Biochemist: The target is a YopX family protein from Paenibacillus polymyxa: MRELKYKFWDREEKRMIGPNLDSERYYIGSYNGLALFDTEREDEDGYTYQMDVEFLQYTGLKDRNGKEAYHKDIVDYEGFLYVIEWDEKNTGFYLAYIRDLHNPESEEHLKGSCITLSTIKSHILEPGKLLLGEDTP

The starting design is a 78-residue minibinder: MSVEELVDLALLLAKEKGWKLMGVLFESDLEDENKVRAVIPVFEDENGERNFESIDITIDKEEAIKLYEKYMKVVEEQ

Where do they meet?

Structural biologist: All structures and binding outcomes here come from computation, not measurement. The binder's strands cover a hydrophobic target patch that includes Ile74, Leu81, Ile98, Leu101, Ile124 and Pro127, with the charged Asp76 and Arg99 nearby. Its second helix reaches target Gly128, Leu130 and Pro137.

Biochemist: Each mutant is built on the best design so far, the incumbent. What does S54Q do?

Structural biologist: It comes out level in the prediction. Ser54, in a binder loop, hydrogen-bonds to target Arg99, whereas glutamine just rests against it. Binder Glu27 also loses its hydrogen bond to the target's Leu81 backbone. The starting design stays.

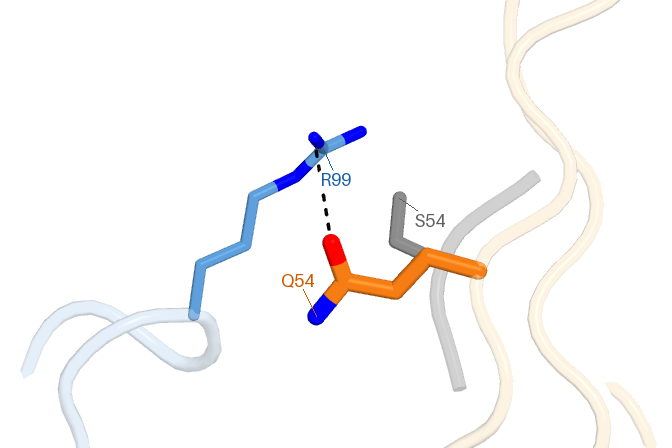
S54Q beside target Arg99, with the old side chain gray, the new one orange and target residues blue. The close-ups each come from a single predicted structure, whose polar contacts are dashed; the description keeps to bonds found in a majority of the models.

Biochemist: And F26H/A64E?

Structural biologist: Another predicted tie, so neither is kept. Phe26 on the binder's first strand and Ala64 on its second helix both lean on target Pro137. Histidine only grazes target Leu81 and Leu130, and glutamate finds no lasting partner, suggesting those proline contacts are dispensable.

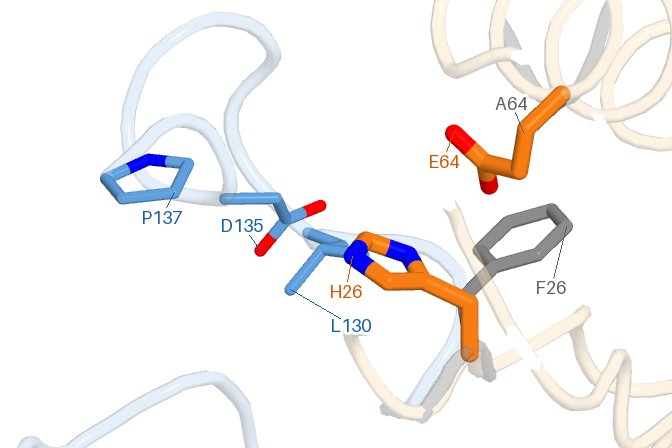
F26H/A64E with target Leu130, Asp135 and Pro137.

Biochemist: What about S28R?

Structural biologist: That comes out ahead in the prediction and becomes the incumbent. The first-strand serine hardly reaches target Asp76 and Gly79. Arginine, longer and positively charged, lies against Gly79 and forms a salt bridge with Asp76, which probably explains the gain. Binder Val36 also picks up target Pro137.

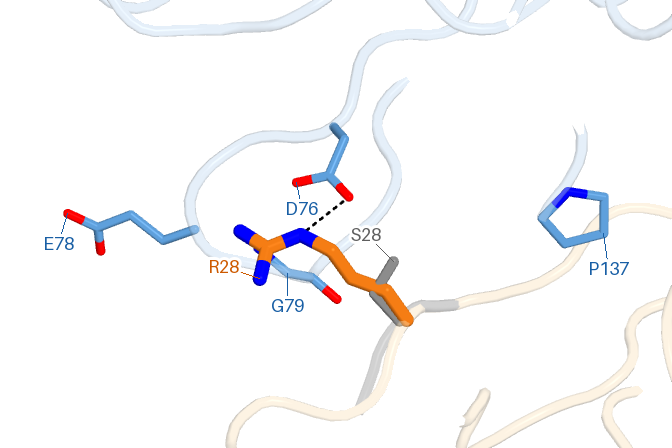
S28R with target Asp76, Glu78, Gly79 and Pro137.

Biochemist: How does V42A/K61R fare?

Structural biologist: About even, leaving the incumbent in place. On the second strand, alanine still meets target Pro127 as valine does. On the second helix, arginine keeps lysine's hydrogen bond to the target's Pro137 backbone and adds Thr136. However, binder Glu44 loses its salt bridge to target Lys14, and binder Arg50 its packing against target Leu125, so gains and losses may cancel.

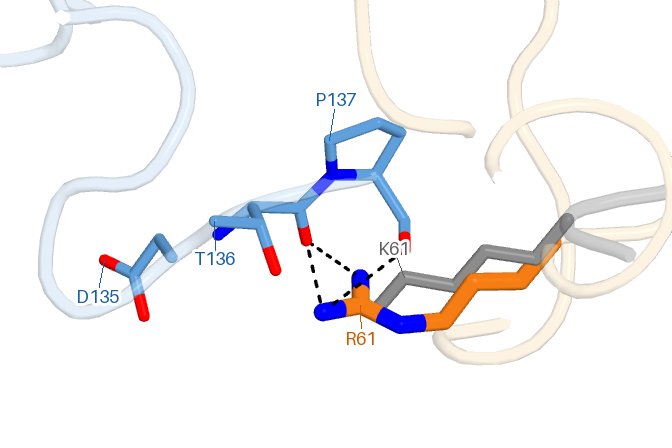
K61R with target Asp135, Thr136 and Pro137.

Biochemist: And R37Y/A64T?

Structural biologist: This mutant falls far behind in the prediction. Second-strand Arg37 rests on target Phe80 and hydrogen-bonds to the Gly79 backbone; tyrosine keeps only the packing. Binder position 64 stays marginal. Among other shifts, binder Arg50 loses its backbone hydrogen bond to target His102. The lost bonds are plausible causes, but the replacements aren't separated.

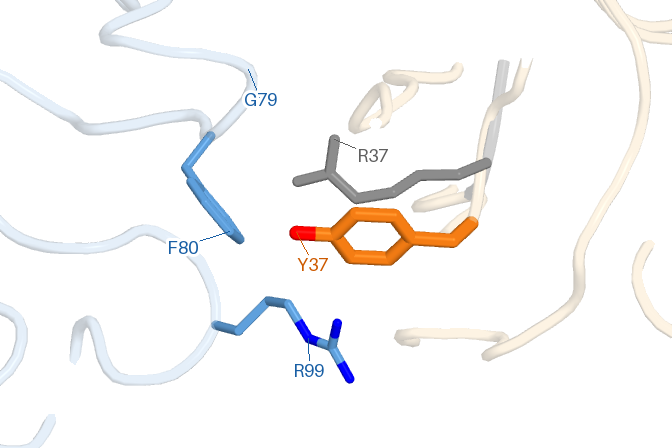
R37Y with target Gly79, Phe80 and Arg99.

Biochemist: What happens with R28N?

Structural biologist: It comes out behind, so binder Arg28 stays. Short, neutral asparagine gives up the salt bridge and merely brushes target Asp76, Gly79 and Lys121. Like serine, it seems to lack the necessary reach and charge.

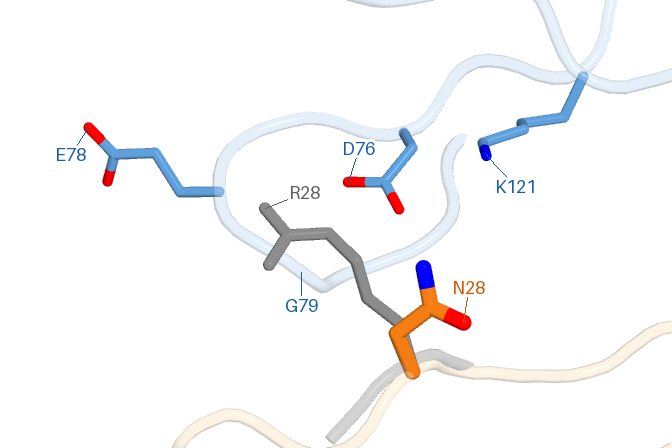
R28N with target Asp76, Glu78, Gly79 and Lys121.

Biochemist: What of L25S/V42Q?

Structural biologist: The prediction puts it far behind. In the incumbent, first-strand Leu25 sits on target Ile74 and Leu81, and binder Val42 on target Pro127. The mutant can't be placed reliably, so its contacts are unknown, but polar side chains presumably suit that greasy surface poorly.

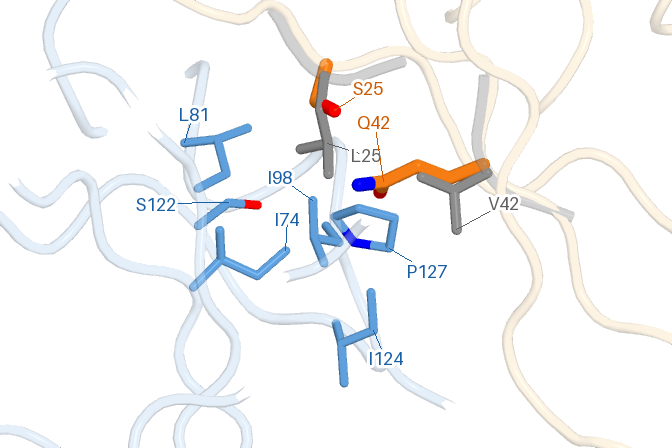
L25S/V42Q overlaid on the incumbent's pose, with target Ile74, Leu81 and Pro127.

Biochemist: And R50K/N51H, on the third strand?

Structural biologist: It comes out ahead, and both replacements carry forward. Lysine retains the backbone hydrogen bond to target His102 and the packing against Ile124, but loses arginine's hydrogen bonds to the Ile124 and Leu125 backbone. Binder Asn51 skims target His102, while the new histidine has no stable partner. Elsewhere, binder Ile65 gains target Pro137, but other contacts disappear, including binder Glu44's salt bridge. These changes don't readily explain the improvement.

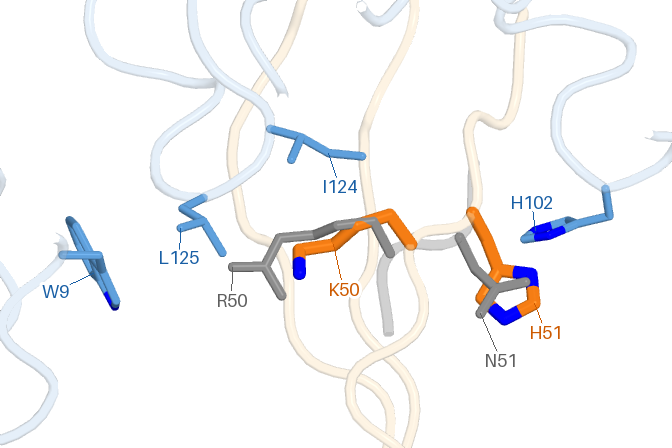
R50K/N51H with target Trp9, His102, Ile124 and Leu125.

Biochemist: What does Y68F do?

Structural biologist: It finishes level, so tyrosine stays. Removing the hydroxyl from this second-helix residue removes a hydrogen bond to the target's Gly128 backbone, while the ring still lies against Leu130. That bond appears to add little to predicted binding.

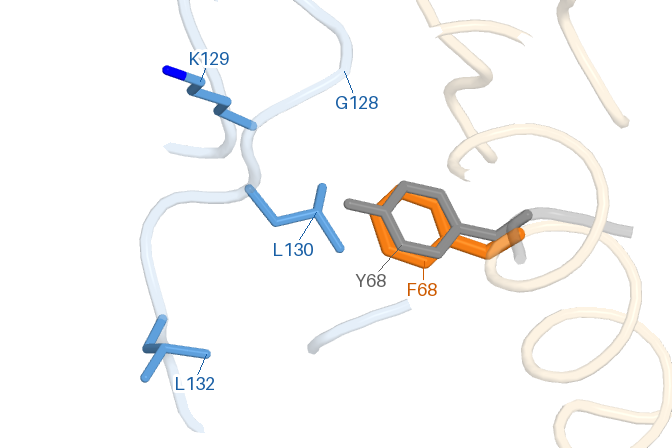
Y68F with target Gly128, Lys129, Leu130 and Leu132.

Biochemist: How about F52Y/M72L?

Structural biologist: That lands far behind in the prediction. Third-strand Phe52 nestles among target Ile74, Ile98, Leu101 and Ile124, whereas tyrosine keeps only Ile98 and Leu101. On the second helix, leucine largely loses methionine's contact with target Gly128. New contacts from binder Leu30 and Ser54 don't compensate. A hydroxyl may be unwelcome in that hydrophobic cluster, though either replacement could be responsible.

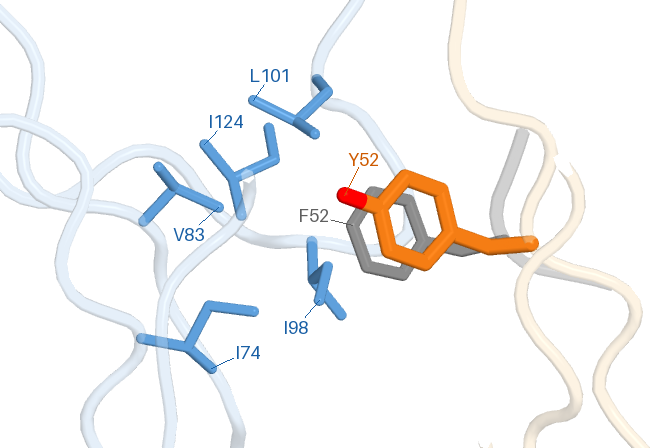
F52Y with target Ile74, Ile98, Leu101 and Ile124.

Biochemist: And L30P/R37K?

Structural biologist: It comes out behind the incumbent. Lysine stays against target Phe80 but, like tyrosine earlier, loses arginine's hydrogen bond to Gly79. Binder loop position 30 scarcely touches the target either way, although proline could restrict the loop, so the lost bond is only one candidate.

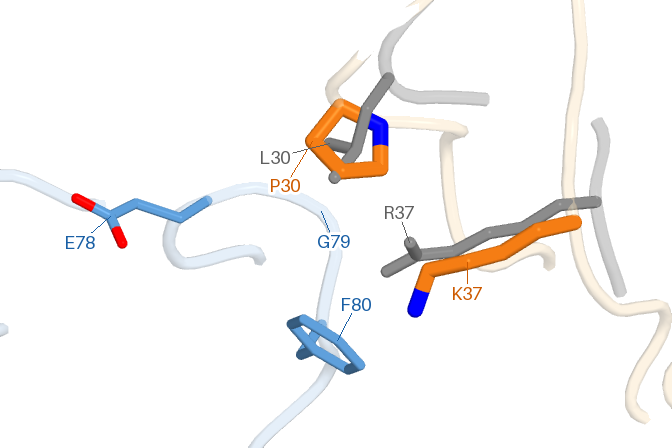
L30P/R37K with target Glu78, Gly79 and Phe80.

Biochemist: Where does E27Y/R28Y land?

Structural biologist: Far behind, with no dependable predicted arrangement. In the incumbent's first strand, Glu27 pairs with target Arg99 and Arg28 with target Asp76. Neutral tyrosines can form neither salt bridge, a likely reason for the drop.

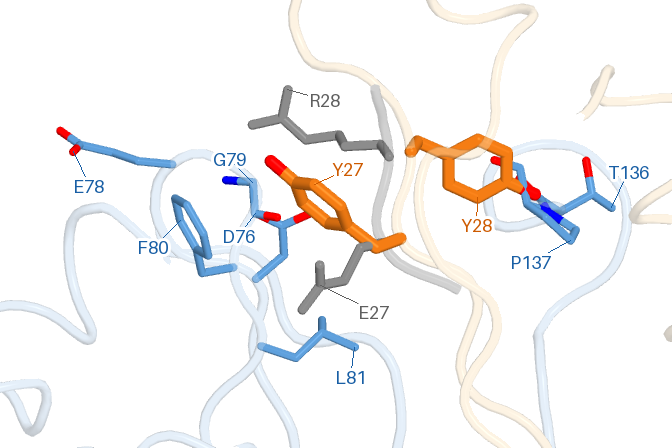
E27Y/R28Y overlaid on the incumbent's pose, with target Asp76, Gly79 and Leu81.

Biochemist: What about S54A/M72R?

Structural biologist: This one comes out ahead in the prediction and takes over as incumbent. Binder position 54 only grazes target Arg99, before and after. Arginine at 72 gives up methionine's contact with target Gly128 without finding a steady substitute. The contacts leave this gain unexplained.

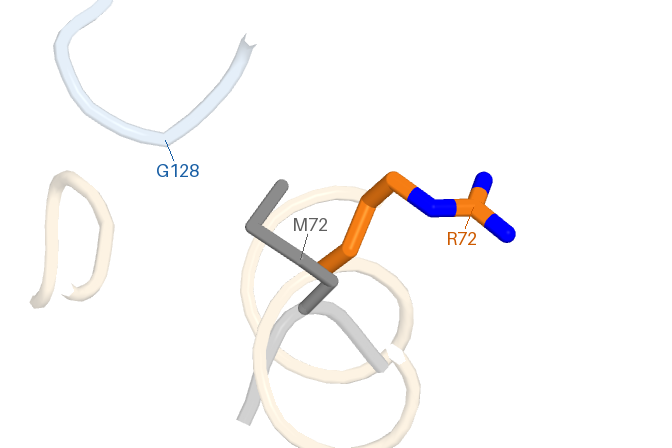
M72R with target Gly128.

Biochemist: And V24E/E49R?

Structural biologist: It comes out behind by a wide margin. First-strand Val24 skims target Gly128, and glutamate only skims that residue and Pro127. On the third strand, arginine loses Glu49's faint contact with target His102. Binder Ala54 gains packing against target Arg99, while binder Arg28 loses its packing against target Asp76. An unpaired charge at binder position 24 might be costly, but such small contact changes hardly explain the result.

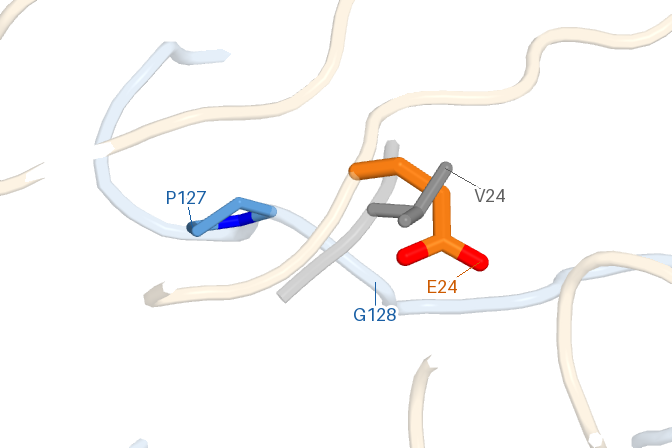
V24E with target Pro127 and Gly128, the incumbent overlaid on the mutant's pose.

Biochemist: What does E27S do?

Structural biologist: It falls far behind in the prediction, and its position on the target is uncertain. Binder Glu27 lies against target Leu81 while pairing with Arg99, and serine has neither its length nor its charge. This single replacement isolates the glutamate's importance, without telling us which role matters more.

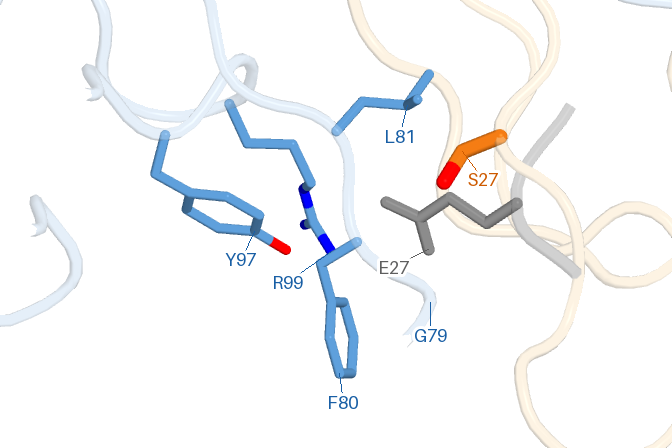
E27S with target Phe80, Leu81, Tyr97 and Arg99.

Biochemist: And L25F/F52Y?

Structural biologist: The pair comes out far behind. Phenylalanine keeps leucine's contacts with target Ile74, Leu81 and Pro127 and adds Ile98, but tyrosine loses target Leu101 and Ile124. Among other shifts, binder Val42 and Lys50 lose packing, and binder Arg37 approaches the like-charged target Arg99. Extra bulk may unsettle the fit. Both mutants containing Tyr52 fare poorly, though neither isolates it.

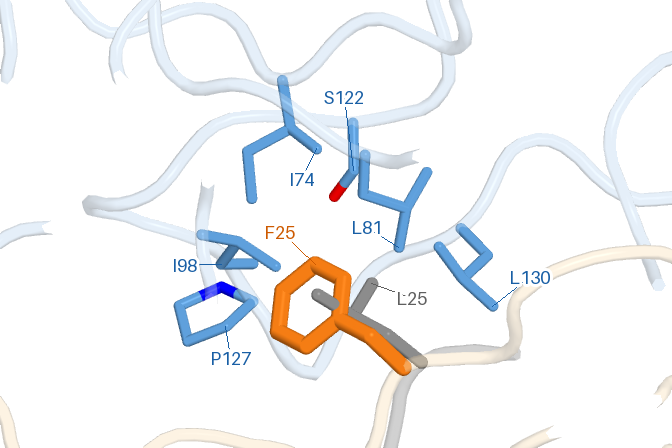
L25F with target Ile74, Leu81, Ile98 and Pro127.

Biochemist: Which design is best overall?

Structural biologist: The one carrying S28R/R50K/N51H/S54A/M72R, which comes out far ahead of the start in the prediction, with a confidently modelled interface: MSVEELVDLALLLAKEKGWKLMGVLFERDLEDENKVRAVIPVFEDENGEKHFEAIDITIDKEEAIKLYEKYRKVVEEQ

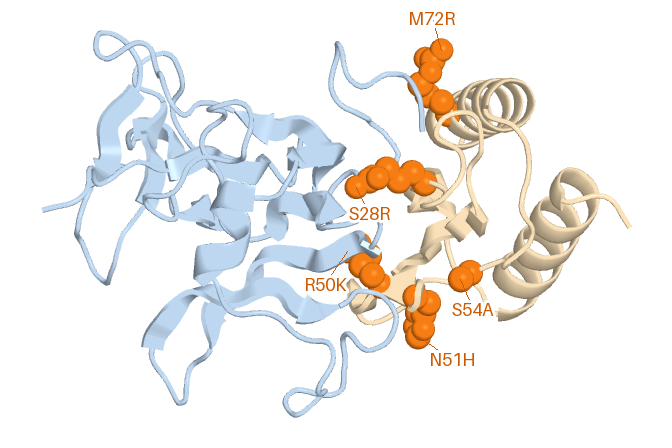
The final complex, with the target pale blue, the binder pale orange and side chains that differ from the start as orange spheres.

Biochemist: So what does this target want from a binder?

Structural biologist: The predictions favor a hydrophobic strand face bordered by complementary charges. The clearest evidence is for glutamate at binder position 27, facing target Arg99, and arginine at 28, facing target Asp76.

Paired replacements suggest keeping binder Leu25 and Phe52 on the hydrophobic patch, a small nonpolar residue at 42 against target Pro127, and arginine at 37 to reach the target's Gly79 backbone. At binder position 68, either tyrosine or phenylalanine serves against target Leu130. The binder's Lys50 with His51, and Ala54 with Arg72, are favored as pairs, for unclear reasons.

The predictions argue against short, neutral residues at binder positions 27 and 28. More tentatively, they disfavor a charge at 24, and added polarity or bulk over the hydrophobic patch.